Mutations in a nanobody against HlyU

The nanobody covers a surface built mainly from beta strands and neighbouring loops on the transcriptional activator HlyU from Hoeflea. This surface mixes charged side chains with a few hydrophobic ones and exposed backbone groups. All structures and binding outcomes described here are computed predictions, and none comes from an experiment.

The target sequence, possibly one domain of the protein, is: MAGILGSIRNLFGGKSASSPPVAANEPETYKDCQIYAEPMPEGGQWRLAGRIVKGEGEAAREHKFIRADIFTNRDEVEAATYRKARQIIDEQGPALFR

The starting nanobody is: EVQLVESGGGVVQPGGSLRLSCAASGFTISDYYMYWYRQAAGIERELIASIFTIGETEYVDSVKGRFTISRDNSENTMYLQMNSLRAEDTGLYYCAALNPKSRQFGFDYWGQGTLVTVSS

The predicted pose of the binder on its target:
């Protein structure tokens, strides 16, 4: 698992996954994008957050988001993150990575 | 050099109003997701309002109907209009910026905070 995206651990500028304690869930594929749910812990709850990735390696483009939704249950925030990401992809279309 | 500078905090009575400003330099706020957080003593800071690049806004329930987030792209400044203030609104108010296209995890920039005190 270490270095899973080939040798890209350092592409994120330091600590890999300084965020969620569990390695990111397997991404959901939607419209040629990979959606990663990366909820943020806030005061014993989980803030809706994630990133949308298109492409591979150093050519990959990312779109990260943090939203006002907050949940006590990790599974619920992950599901909500996937739904929100699909909405973002649908709403922004080609502009998502501009 | 990138900076976010909050201003407009102060002491106000319950039911009063304040308008906070978050002036940005070194980047264009219309390209960023912009956020207000607040932190009361002894509590982790919490998100209270957001404005996105397409202009959509979000609020947490505790401030809906009382607070309005907005921005003026020509002044590169975000605002938080706070009405009907309550004692529980007391805290340090921070603005934060998220570049949705950066590979950095989390927020890219934070301000220093401006103190709002609601007391009778």

Residues are numbered sequentially along each chain, not by an antibody scheme. Each variant is made from the running best and compared with it.

The first variant combines Y33W in CDR1 with E58V in CDR2, and computed binding goes down sharply. Tyr33 had hydrogen bonded to target His63 and rested against target Phe65, while Glu58 formed a salt bridge with target Arg67 and a hydrogen bond to the backbone of target Ala68. Tryptophan adds bulk and valine removes the charge, but the variant cannot be placed reliably, and either mutation could be responsible.

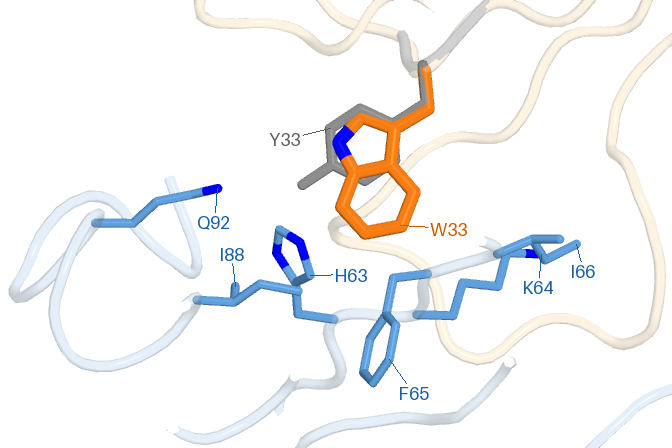
Y33W is laid onto the earlier pose near target His63 and Phe65, with the old side chain gray, the new one orange and target residues blue. These views use one predicted model apiece and draw its polar contacts as dashes; the text counts only contacts that most of the models share.

L98A, in CDR3, is predicted to stabilize the complex greatly. Leucine had packed against target Lys64, Phe65 and Ile66, whereas alanine only grazes Lys64 and Ile66. The nanobody shifts, and its Arg103 gains packing against target Glu62, while hydrogen bonds to target Lys64 and Ala60 and packing against target Arg98 are lost. The smaller side chain may let CDR3 settle more comfortably against the strand. This variant becomes the running best.

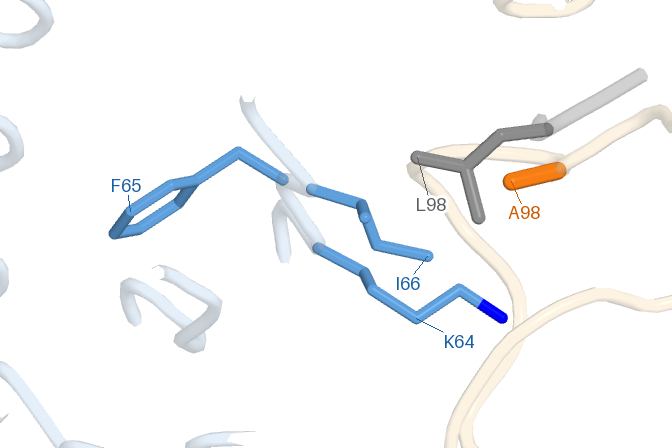
L98A is shown beside target Lys64, Phe65 and Ile66.

With P100N and R103N, both in CDR3, the modelled interface deteriorates badly. Pro100 had lain against target His63 and shared a backbone hydrogen bond with target Lys64, and Arg103 had formed a salt bridge with target Glu62. Asparagine offers neither proline's rigidity nor arginine's charge, though no dependable pose emerges to show which matters more.

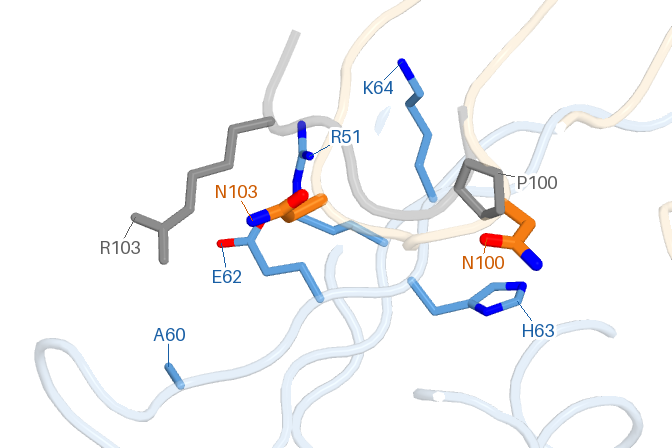
P100N and R103N are laid onto the earlier pose near target Glu62, His63 and Lys64.

The CDR3 pair S102E and G106M is predicted to destabilize the complex severely. Both original residues make hydrogen bonds through their backbones, Ser102 to target Arg51 and Gly106 to target Lys64. Larger side chains may crowd the loop out of the shape these bonds need, but the variant's position is too uncertain to confirm this.

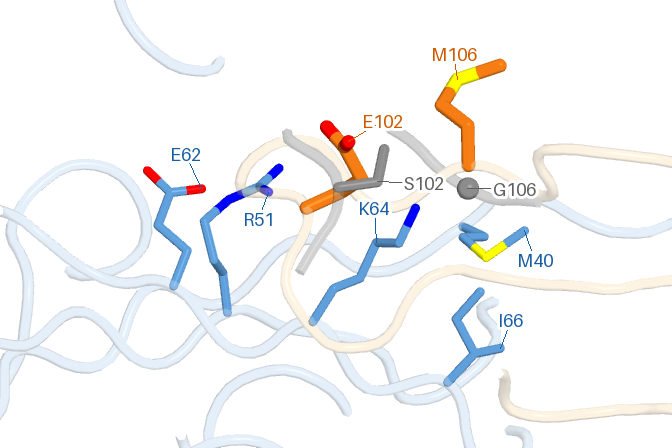
S102E and G106M are laid onto the earlier pose near target Met40, Arg51 and Lys64.

Computed binding goes down with P100K and S102G. Lys100 keeps the backbone bond to target Lys64 and adds a hydrogen bond to the backbone of target Arg98, but gives up proline's packing against target His63. Gly102 loses the bond to target Arg51, and the nanobody shifts, bringing its Lys101 against target Arg98. The new contacts apparently fail to make up for the lost ones or for a more flexible loop.

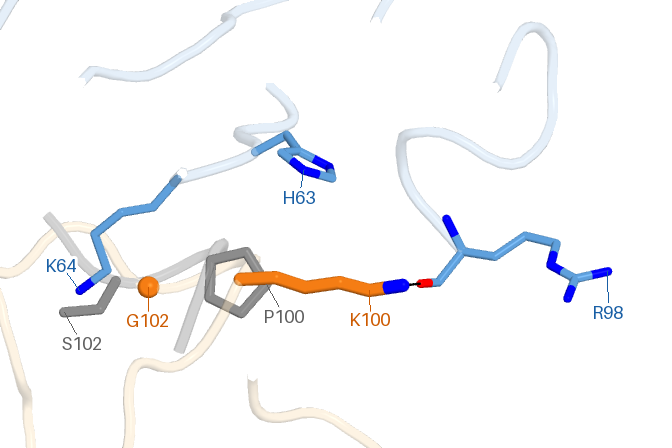
P100K and S102G are shown near target His63, Lys64 and Arg98, with the old binder laid onto the new pose.

F105I, in CDR3, makes the modelled interface deteriorate markedly. The phenylalanine ring had packed against target Glu38 and Met40, whereas isoleucine only brushes Glu38, and the pose moves. Since both side chains are hydrophobic, the ring's reach and flat face are probably what suit this patch.

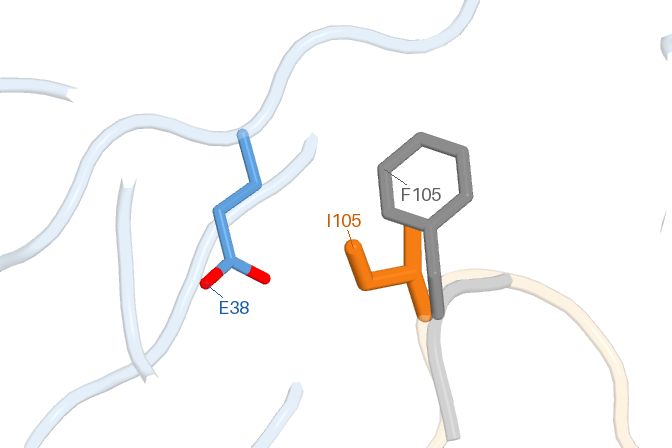
F105I is shown beside target Glu38, with the old binder laid onto the new pose.

Combining P100S with G106R sends computed binding far down. The mutations replace the proline that meets target His63 and the glycine whose backbone bonds to target Lys64, and no trustworthy pose results. A disturbed loop shape is plausible, as is repulsion between the new arginine and that lysine.

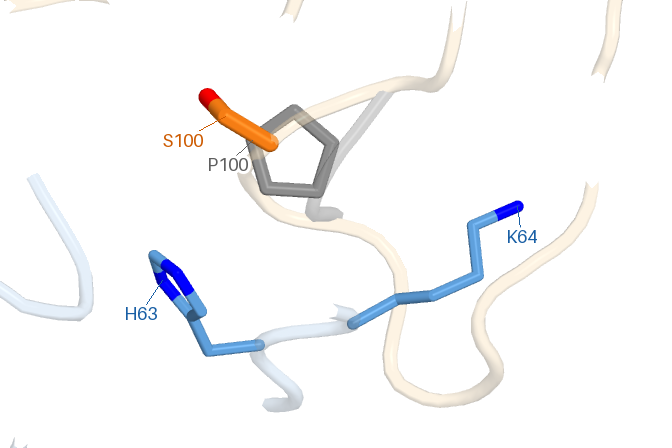
P100S is laid onto the earlier pose beside target His63 and Lys64.

R103E is predicted to destabilize the complex. Glutamate still lies against target Glu62, but the salt bridge gives way to two neighbouring negative charges. The backbone bond to target Arg51 also disappears as the nanobody moves. This single mutation suggests that a positive charge suits position 103.

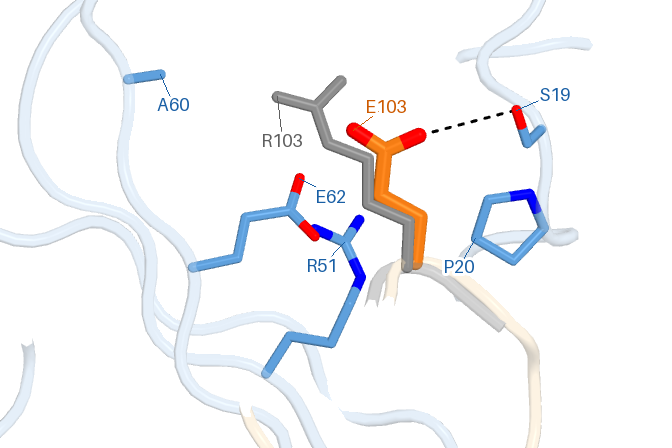
R103E is shown with target Arg51, Ala60 and Glu62.

With D108T, in CDR3, computed binding drops steeply. Asp108 had formed a salt bridge with target Lys64, which neutral threonine cannot replace. The variant has no reliable placement, so the lost charge pair is a likely explanation rather than a demonstrated one.

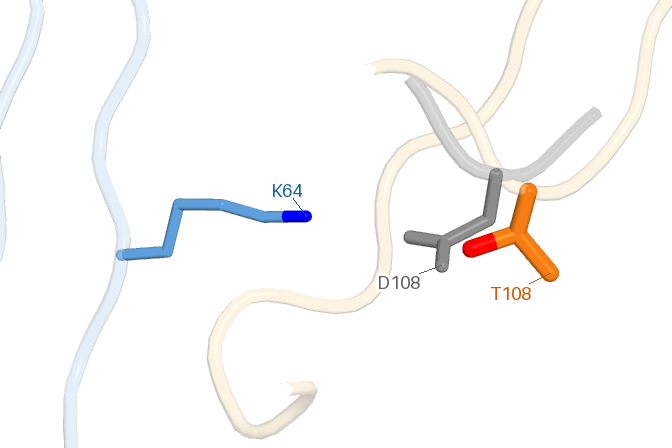
D108T is shown beside target Lys64.

Y32F and Y33L change CDR1 together, and the modelled interface improves. Position 32 has no lasting contact with the target before or after. Leucine at 33 gives up the hydrogen bond to target His63 and only skims target Lys64, Phe65 and Ile66, while binder Arg103 comes near the like charge of target Arg51. These contacts do not explain the gain. Both mutations join L98A in the running best.

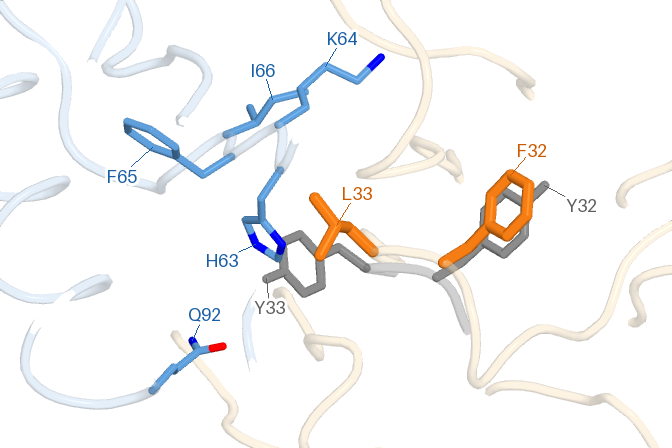
Y32F and Y33L are shown with target His63, Lys64, Phe65 and Ile66.

L33F with F52G, in CDR1 and CDR2, is predicted to destabilize the complex greatly. Phe33 makes only glancing contact with target His63, and glycine removes the ring that lay against target Arg67. The pose shifts, with binder Glu58 gaining packing against Arg67 and framework Tyr37 losing a hydrogen bond to target Arg47. Aromatic rings pair well with arginine, so losing Phe52 may be costly, although bulk at 33 could contribute.

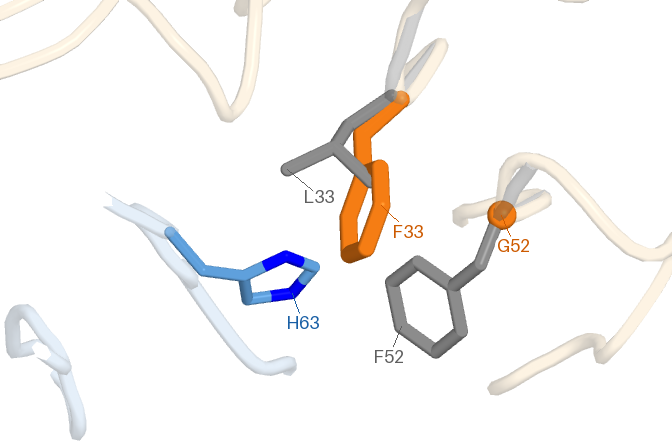
L33F and F52G are shown with target His63, with the old binder laid onto the new pose.

With L33D and F107Y, in CDR1 and CDR3, computed binding goes up. Asp33 only lightly touches target Lys64, and Tyr107 packs against target Met40 and Ile66 as phenylalanine did. Binder Glu58 gains packing against target Arg67, and binder Tyr37 loses its bond to target Arg47. A negative charge near the lysine may help, but the two mutations are not tested separately. Both are carried into the running best.

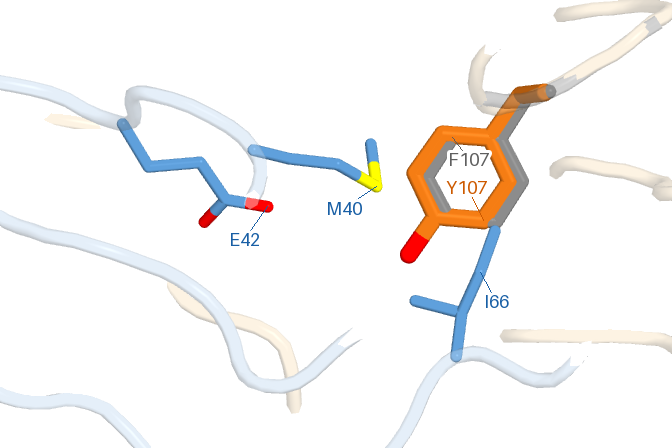
F107Y is shown with target Met40, Glu42 and Ile66.

The modelled interface deteriorates severely with Y35D in CDR1 and Y107P in CDR3. Both tyrosines had packed against target Ile66, with Tyr35 also hydrogen bonding to its backbone and Tyr107 reaching target Met40. No convincing pose is found. Removing both rings probably uncovers this hydrophobic patch, and proline may also distort CDR3.

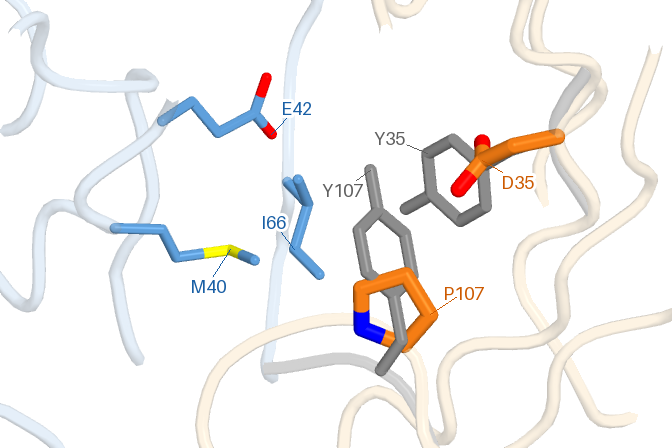
Y35D and Y107P are laid onto the earlier pose near target Met40, Glu42 and Ile66.

F52E together with F105Q lowers computed binding by a wide margin. Glu52 trades packing against target Arg67 for a salt bridge. Gln105 hydrogen bonds to target Glu38 and touches target Pro21, but loses the ring's contacts with target Met40 and Pro41. Elsewhere, contacts appear with target Gly43 and Ala17, while packing against target Gln92 and His63 is lost. The new polar interactions seem to be poor substitutes for aromatic packing.

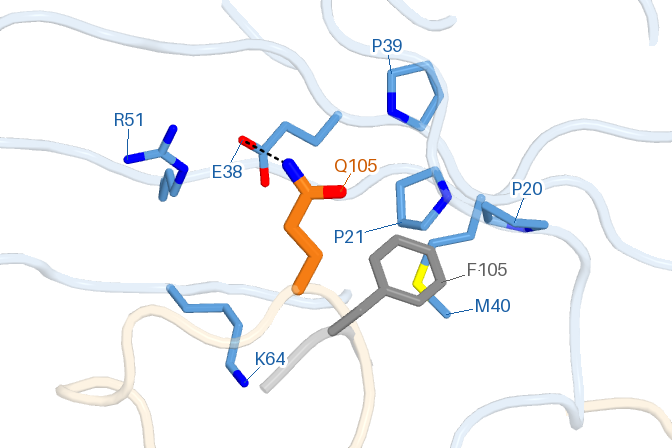
F105Q is shown with target Pro21, Glu38 and Met40.

D108Y is predicted to destabilize the complex strongly. The salt bridge to target Lys64 again loses its acid, and again the nanobody cannot be positioned with confidence. That small threonine and large tyrosine both fare so poorly points to charge more than size.

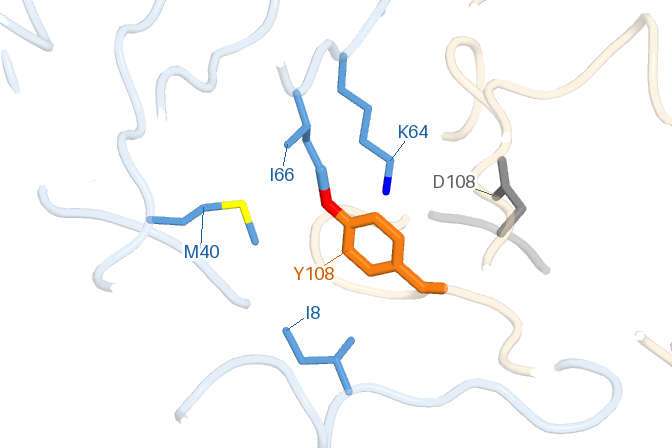
D108Y is shown with target Met40, Lys64 and Ile66.

With P100A and G106P, computed binding falls sharply. Alanine removes the ring that met target His63, and proline restricts the backbone where glycine had bonded to target Lys64. The pose is uncertain, but moving rigidity from one part of CDR3 to another could well change its shape.

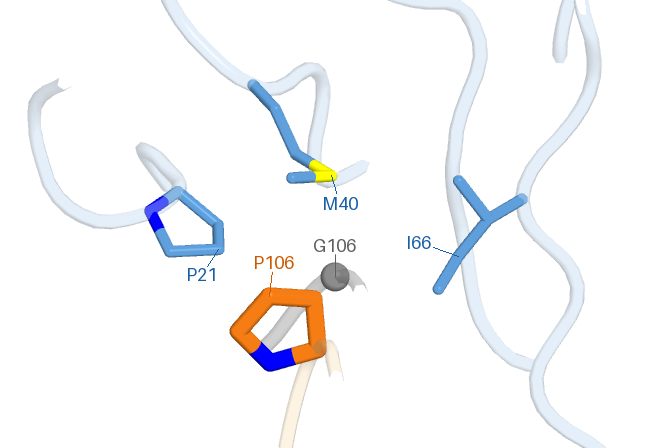
G106P is shown with target Pro21, Met40 and Ile66.

The best design overall carries Y32F, Y33D, L98A and F107Y relative to the start. Its computed binding is far better than that of the starting nanobody, and its interface is predicted with confidence.

Its sequence is: EVQLVESGGGVVQPGGSLRLSCAASGFTISDFDMYWYRQAAGIERELIASIFTIGETEYVDSVKGRFTISRDNSENTMYLQMNSLRAEDTGLYYCAAANPKSRQFGYDYWGQGTLVTVSS

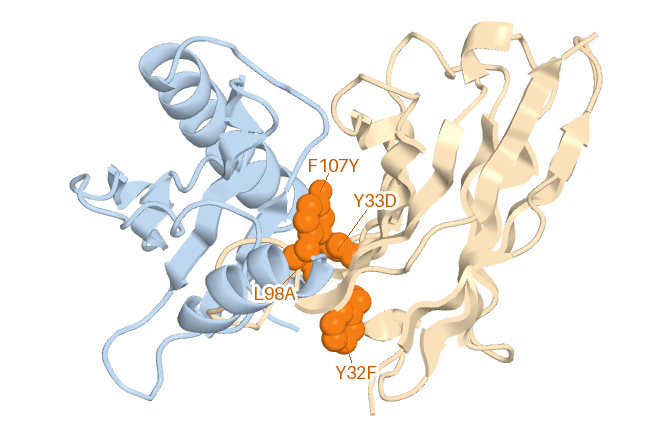
The final complex is shown with the target pale blue, the binder pale orange and the side chains that differ from the start as orange spheres.

The predictions favor a binder whose CDR3 fits around the target strand from Glu62 to Ile66. Target Lys64 takes a salt bridge from binder Asp108 and hydrogen bonds from the backbones of binder Pro100, Gln104 and Gly106, while target Glu62 pairs with a positive side chain at binder position 103. Aromatic residues supply much of the packing: Phe105 against target Glu38, Met40 and Pro41, Tyr35 and Tyr107 against target Ile66, and Phe52 against target Arg67. Alanine is favored over leucine at binder position 98, and a smaller, nonaromatic residue appears to suit position 33.

On the binder, the predictions argue most directly against removing the acid at 108, reversing the charge at 103 or replacing the ring at 105. They also favor keeping Pro100, Gly106 and the rings at 35, 52 and 107, although that advice, like the preference at 33, rests on mutations made in pairs.